Side-chain changes in a minibinder against a DUF2288 domain-containing protein

The surface that this binder covered on its target, a DUF2288 domain-containing protein, ran from a helix bearing a lysine and a glutamate side by side, through a short loop, to a largely hydrophobic patch where another helix met two strands. Every structure and outcome here was computed from a modelled interface, not measured.

The target sequence: MKPGFSAKMPAFLLTDFLRIPPMTDQTSTLYAKLLGETAIIEWKALERFWAKGDLIWVDPNLDLIAVAEAMAENRSEIFAKWRSDGTVGPVSAEQALDLQSRDPEIWAVVVSPFIVIQVKGQEEA

The starting binder, a helical protein of 85 residues: DRELERLIREHRRLVREIKRNAGDIRIVREKFRELHFVFGRIVDILRQNPELFDRYIERVIEGYASFSEEERRRLFEARLEDLEQ

Co-folded model of the target and the binder:
């Protein structure tokens, strides 16, 4: 079966596309780039982007960089699965109020035009 | 393969320049844009030559892993400014 689901990469368009081994889940060059570009940021630096709808929430149990990588590679089916599972999606008003109130440290990385964020787990209960 | 080696050397040079100039947001922004371009070309080559992936990925990882928390914050701030443009 064909696992790829983005329009650009419908996964292995038959035989010729399997040779792209996305199985390098944690060691891809894109993953390394995104990891290196991930920063700890405070809510007040992100708030204006939330108002514009640019912030994407990532559940603490997911790998923030893996989500960012999938977005950057336009893997729309995996992203849609995370959206339906409720583990990735726009930052809700409830989440924004909570972040404003607690002001936790936030892991953030830009995947243009979005900013993908995850509350740093050690300081969040 | 020669092009990939040149790009990896350029990538490392840009990382060092960013670290050397972390106190100047204008230089960081400029060098980060160059780093992004070089990275894109590296990715294109590695996608076409998957057998080279394991050999070169560690060198790219080392570059990005070398950024301190403050340097990453400055890179991120530079990206935010670009998004607002």
């Amino acid at each position: 079966m064909k696992p790829g689901f983005s329009a650009k990469m419908p996964a292995f368009l038959l035989t010729d596309f399997l040779r792209i081994p996305p199985m390098t889940d944690q060691t891809s060059t894109l993953y390394a780039k995104l990891l290196g570009e991930t920063a700890i940021i405070e809510w007040k630096a992100l708030e204006r982007f939330w108002a514009k709808g640019d912030l994407i929430w990532v559940d603490p149990n997911l790998d923030l960089i893996a989500v960012a990588e999938a977005m950057a590679e336009n893997r729309s089916e995996i992203f849609a699965k995370w959206r339906s599972d409720g583990t990735v999606g726009p930052v809700s008003a409830e989440q924004a109020l909570d972040l404003q109130s607690r002001d936790p440290e936030i892991w953030a990385v830009v995947v243009s035009p979005f900013i993908v964020i995850q509350v740093k787990g050690q300081e969040e209960a | 393969d020669r092009e990939l080696e040149r790009l990896i050397r350029e990538h490392r040079r840009l990382v060092r320049e960013i670290k050397r100039n972390a106190g100047d947001i204008r230089i960081v922004r400029e060098k980060f844009r160059e780093l992004h371009f070089v990275f894109g070309r590296i990715v294109d080559i590695l996608r076409q030559n998957p057998e080279l992936f394991d050999r070169y990925i560690e060198r790219v990882i080392e570059g990005y892993a070398s950024f301190s928390e403050e340097e990453r914050r400055r890179l991120f701030e530079a990206r935010l400014e670009d998004l607002e443009q």

Binder helices 2 and 3 lay against the target helix carrying T29, K33 and E37, while helix 4 crossed the loop and reached target F49, V110 and I115. Each variant was made from, and compared with, the best design so far, called the parent sequence.

The first change, Y64→Q in binder helix 3, was a probable impairment to predicted binding. The tyrosine had rested against target A32, K33 and G36, and with glutamine the binder could not be placed reliably. Alanine and glycine leave a flat stretch on a helix, which a broad ring may have covered better than a flexible amide. Y64 stayed.

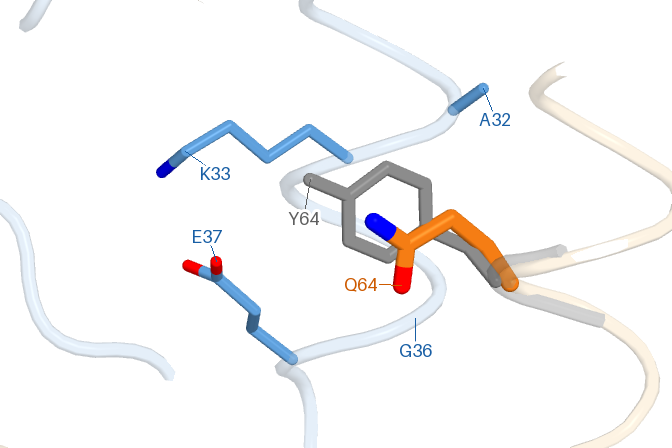
Y64→Q near target A32, K33, G36 and E37, with the old side chain gray, the new one orange and target residues blue. The close-ups each come from a single predicted structure, whose polar contacts are dashed; the text follows the consensus of the predictions, so the two can differ.

The binder with E69→I and R79→Y was predicted to underperform the parent sequence. In helix 4, E69 had only grazed target I40, whereas R79 had formed a salt bridge with target E37 and leaned on V110, despite the like charge of K33 nearby. No dependable pose emerged. Losing the bridge was a plausible cause, although the two changes were not separated.

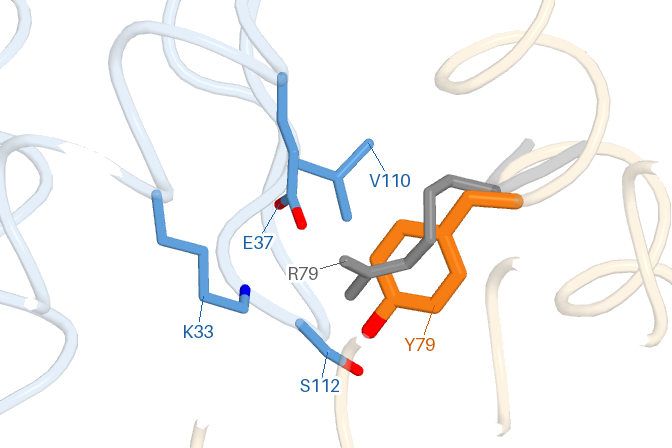
R79→Y with target K33, E37, V110 and S112.

Under H36→E, in helix 2, predicted affinity went up sharply. Histidine had simply lain against target K33, but glutamate formed a salt bridge with it, apparently worth more than the cost of approaching the negative target E37. Elsewhere, binder R72 gained contact with target T38, and binder F39 lost contact with target L30. This variant became the parent sequence.

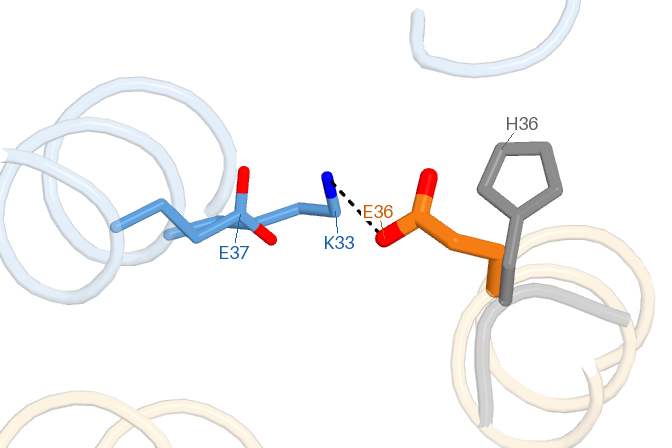
H36→E beside target K33 and E37.

With V43→F in place, the target was engaged about as well as by the parent sequence, according to the prediction. This helix 2 valine had no steady contact in the new parent sequence. Phenylalanine reached target Q26 and T29, and binder R47 also met Q26. Touching these polar residues seemed to add little, and the change was not kept.

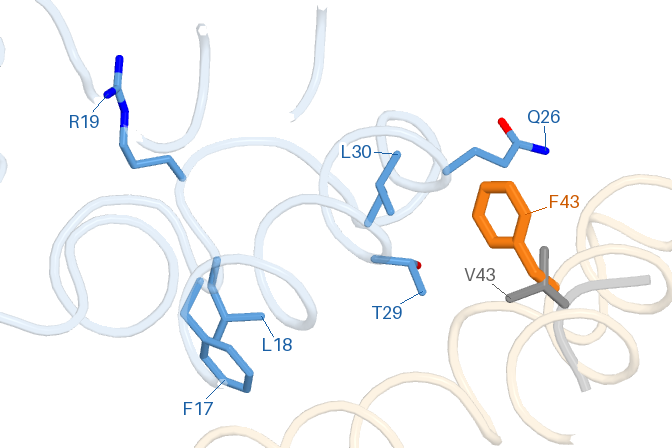
V43→F with target F17, L18, R19, Q26, T29 and L30.

Swapping in D44→P and R72→Y gave a much weaker predicted binder. D44 had made no lasting target contact, but proline lacks the backbone hydrogen that a helix uses for bonding and could have distorted helix 2. R72, in helix 4, had lain along target G36, T38 and A39 and hydrogen-bonded to the T38 backbone. The variant had no trustworthy pose, and either change could have been responsible.

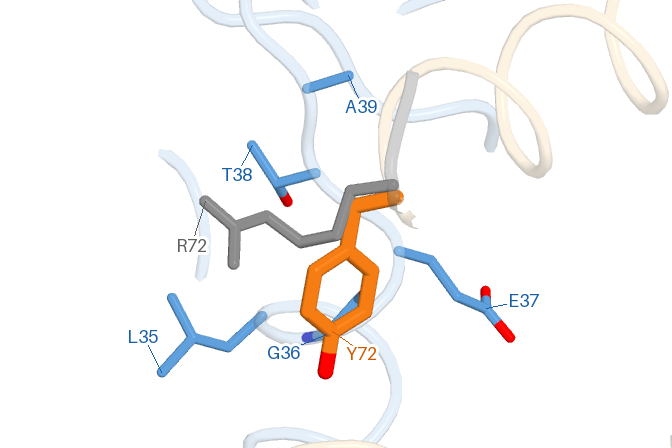
R72→Y against target residues L35 through A39.

Together, V60→Y and E84→W were a probable impairment, and the computed drop was large. V60 in helix 3 had no regular partner on the target, while E84 in helix 4 had touched target R48 and F49 and paired with the charge of R48. Tryptophan could not preserve that salt bridge, and tyrosine might have crowded its neighbours, but the modelled complex was too uncertain to show either effect.

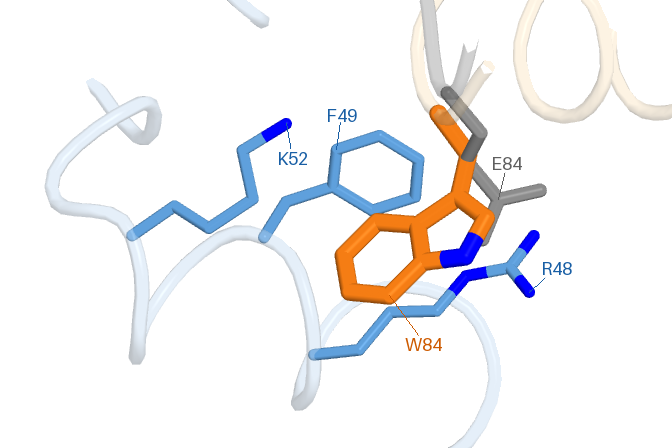
E84→W near target R48, F49 and K52.

The binder with L46→I fell short of the parent sequence in the prediction. Leucine had made no stable target contact from helix 2, and isoleucine merely brushed target D25, so the contacts did not explain the loss. Isoleucine branches close to the backbone and may have suited the helix less well.

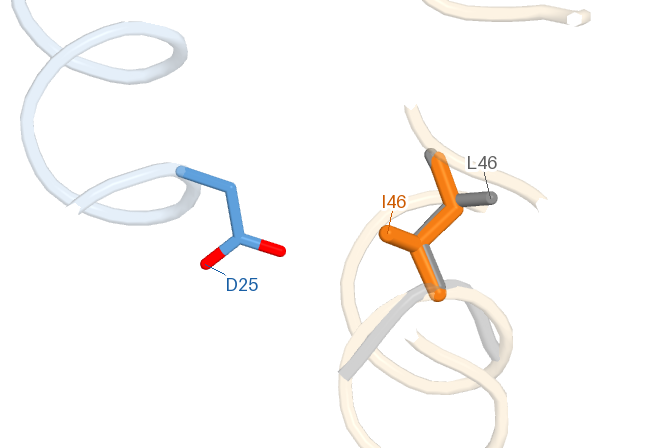
L46→I with target D25.

Under F39→Y and V43→K, both in helix 2, computed affinity went down steeply. F39 had covered target T29 and K33, V43 had lacked a steady contact, and the variant found no convincing placement. Since position 43 had tolerated phenylalanine, size alone was an unlikely problem. A positive charge there was a possible one, though it was not tested alone.

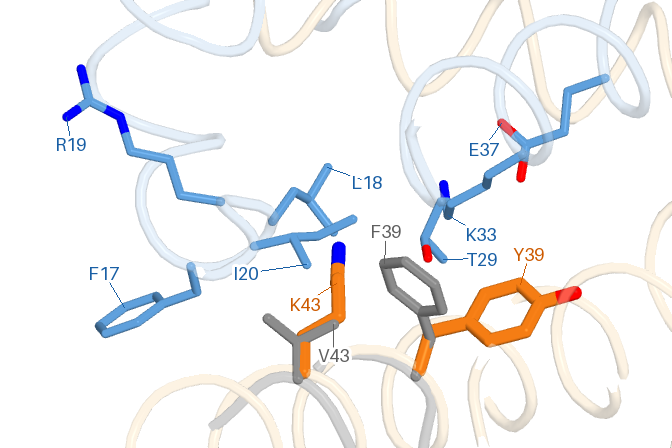
F39→Y and V43→K with target residues including R19, T29, K33 and E37.

With E36→H and A78→S in place, the target was expected to be engaged far less well than by the parent sequence. A78 in helix 4 had no consistent target contact, while restoring histidine removed the carboxylate that had paired with target K33. The pose was unresolved and serine may have contributed, but the result agreed with the earlier gain from H36→E.

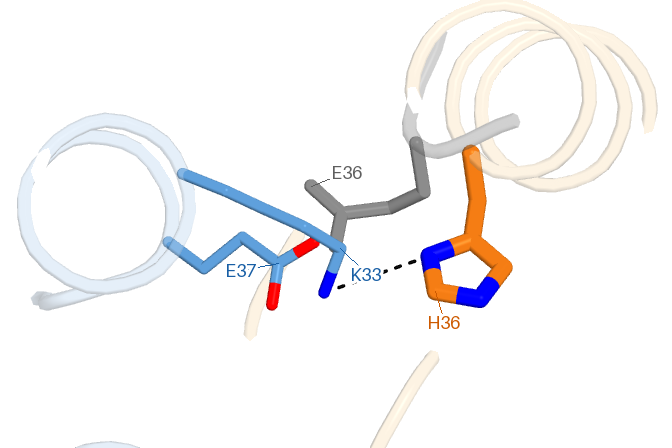
E36→H beside target K33 and E37.

Swapping in F39→Y and F76→V produced a stronger predicted binder. Tyrosine kept the contacts with target T29 and K33. In helix 4, F76 had reached across target A39, I41, L46, A108 to V110, and I115, whereas valine retained only I41. Binder R72 also lost target A39. The shrinking contacts did not explain the gain, though the large ring may have been an awkward fit. Both changes entered the parent sequence, with neither credited alone, and the result cast more suspicion on V43→K in the earlier pair.

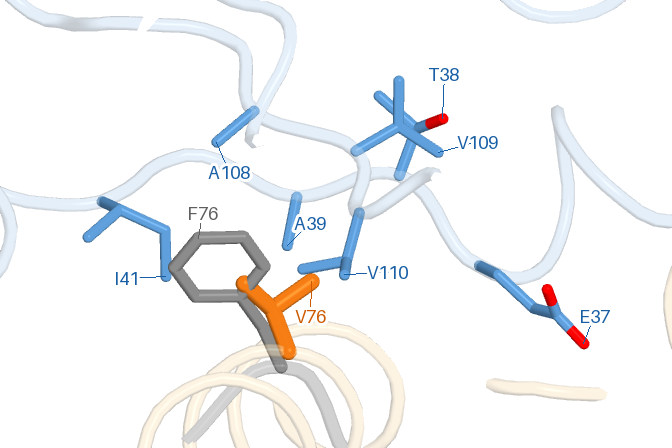
F76→V among target E37 to A39, I41 and A108 to V110.

K19→R, in helix 1, was a probable impairment, with a large fall in predicted binding. Neither lysine nor arginine held any steady contact with the target, and the charge was unchanged. The interface offered no explanation for so large an effect from so conservative a change.

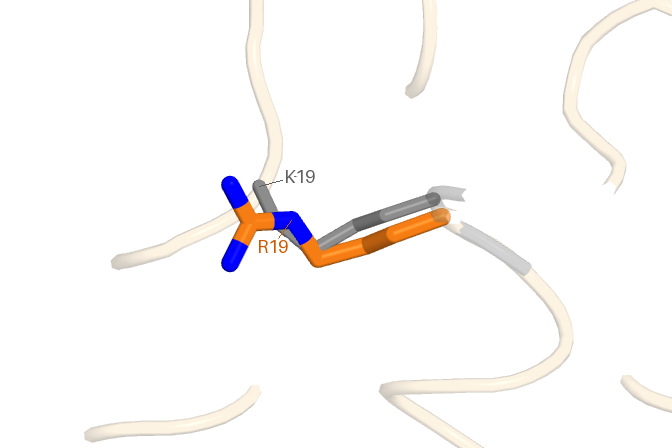
K19→R, with no target residue near enough to be drawn.

The binder with I57→V and R72→V underperformed the parent sequence in the model. Shortening I57 in helix 3 left only a glancing contact with target T29. V72 settled against target G36 through A39, but lacked arginine's hydrogen bond to the T38 backbone, and the binder shifted. Wider contact with the loop apparently did not make up for what the pair gave away.

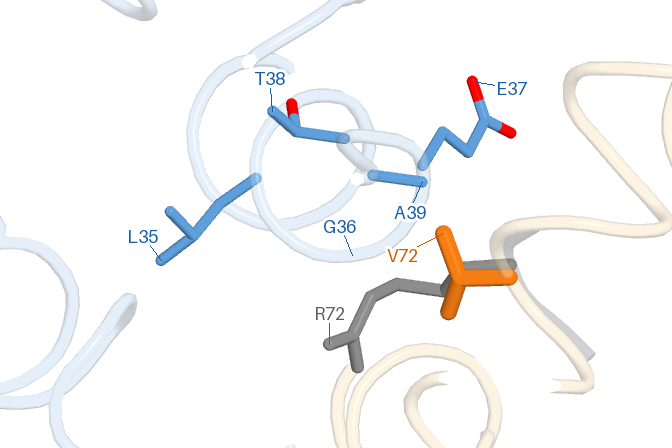
R72→V against target residues L35 through A39.

Under R73→H and E77→A, both in helix 4, predicted affinity went down. R73 had by now only skimmed target A39, I40 and I41, and histidine rested on I41. Position 77 had no persistent target contact before or after. These contacts gave no clear cause, although R73 and E77, about one turn apart, might have steadied their own helix by pairing charges.

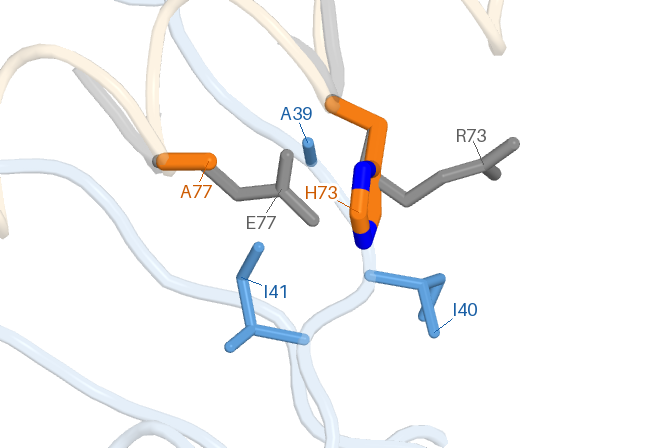
R73→H and E77→A near target A39, I40 and I41.

With R47→F and F53→W in place, modelled engagement of the target was about equal to that of the parent sequence. Phenylalanine in helix 2 made fuller contact with target Q26 than arginine had, while tryptophan in helix 3 kept target Q26 and lost D25. As with V43→F, extra aromatic surface at this polar edge brought no evident benefit, and neither change was kept.

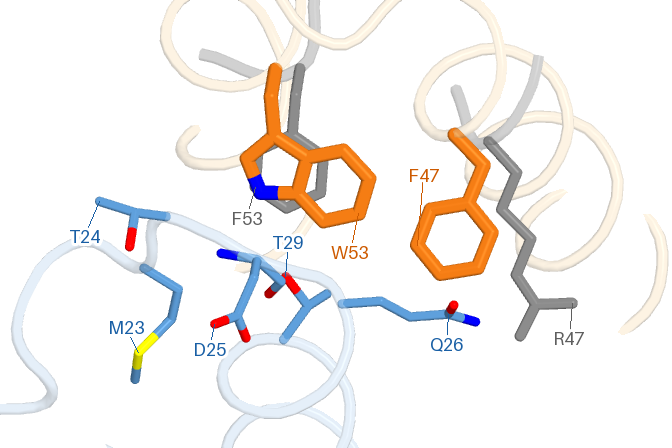
R47→F and F53→W with target M23 to Q26 and T29.

After E36→D and F53→K were swapped in, the binder ended up far stronger by prediction. Aspartate preserved the salt bridge with target K33 and remained near E37. Lysine touched target Q26, where phenylalanine had touched both D25 and Q26. The shorter acid may have held the bridge with less flexibility, and lysine may have suited the polar, acidic surroundings, although it formed no salt bridge with target D25. Their shares were unknown, and both passed into the parent sequence.

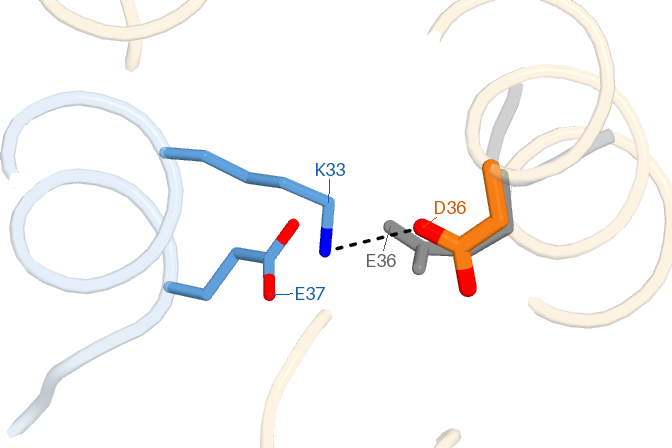
E36→D beside target K33 and E37.

D36→F with Y39→F amounted to a probable severe impairment of predicted binding. The first removed the charge paired with target K33. The second removed the hydroxyl of Y39, a residue that in this parent sequence hydrogen-bonded to the backbone of target L30 as well as lying against T29 and K33. No reliable pose remained. Earlier designs had been well placed with F39, which made position 36 the likelier cause.

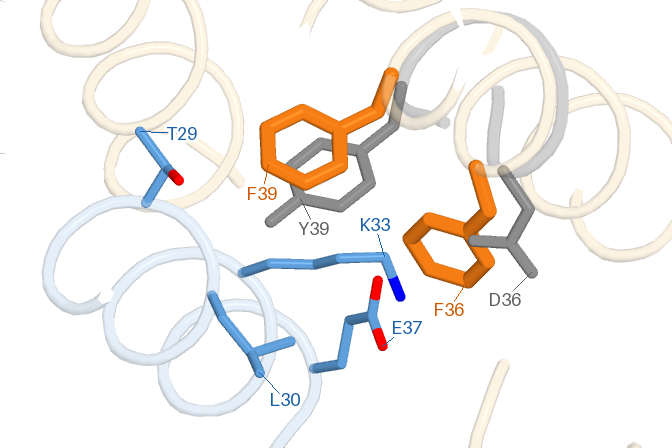
D36→F and Y39→F with target T29, L30, K33 and E37.

The binder with V60→S was computed to underperform the parent sequence by a wide margin. Valine had scarcely reached target T29, and serine made no steady contact, yet the pose moved and binder R72 stopped resting against target T38. Valine may have supported the packing of helix 3 within the binder. A need for a compact hydrophobic residue would also fit the earlier loss in the variant containing V60→Y.

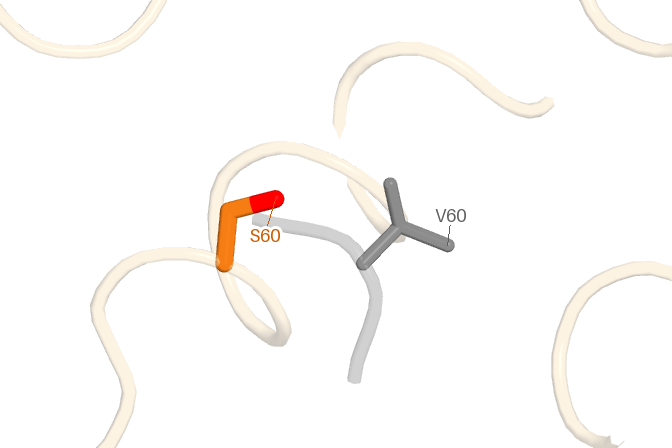
V60→S, with no target residue close enough to appear.

Under I61→Y and Y64→D, expected affinity went down greatly. These helix 3 residues had sat against the target helix, I61 on T29 and A32, and Y64 on K33. The variant could not be positioned with confidence. Tyrosine may have been too bulky at 61, while aspartate, though opposite in charge to target K33, removed the same ring whose loss had been costly in Y64→Q.

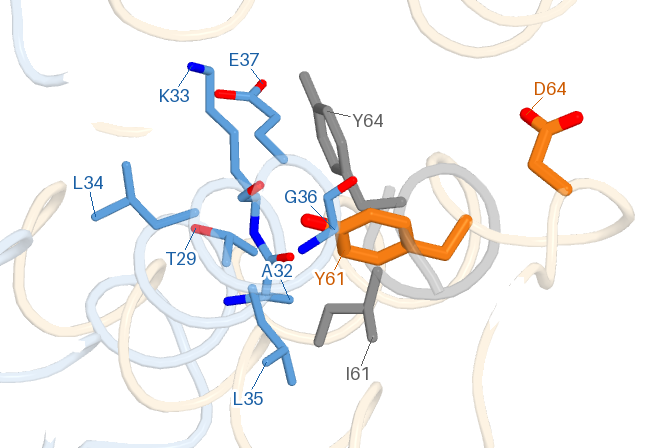
I61→Y and Y64→D against target T29 and A32 through E37.

The best design overall was therefore the one produced by E36→D and F53→K. It differed from the start by H36→D, F39→Y, F53→K and F76→V, had a confidently modelled interface, and was predicted to bind far better.

Its sequence: DRELERLIREHRRLVREIKRNAGDIRIVREKFRELDFVYGRIVDILRQNPELKDRYIERVIEGYASFSEEERRRLVEARLEDLEQ

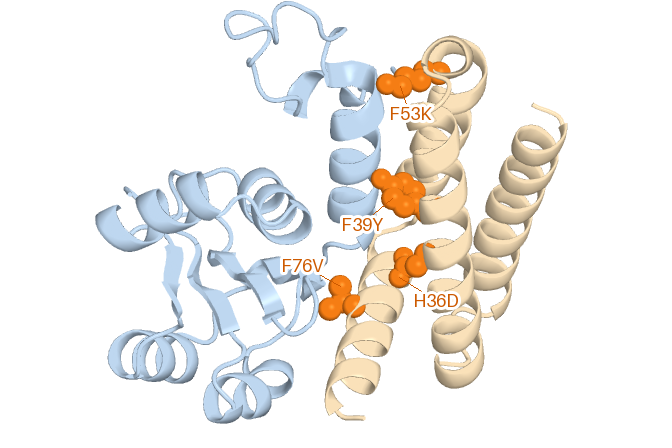
The whole final complex, with the target pale blue, the binder pale orange and the side chains that differ from the start as orange spheres.

The predictions most clearly favored an acid at binder position 36, facing target K33, with aspartate in the best design. Around it they favored aromatic residues at 39 and 64 and aliphatic ones at 57, 60 and 61, covering the target helix or perhaps supporting the residues that did. Near target Q26, lysine at 53 did well in company with D36, while additional aromatic bulk gained nothing.

Along helix 4, the favored design used R72 to hydrogen-bond to the target loop, a small hydrophobic residue at 76 (introduced together with Y39), and R79 and E84 to pair with target E37 and R48. Binder L80 and L83 covered the patch around target F49 and I115, though neither was varied. The predictions argued against variants that removed those polar pairings or the ring at 64, put proline in helix 2, or replaced K19, L46 or V60, which mattered despite little or no contact with the target.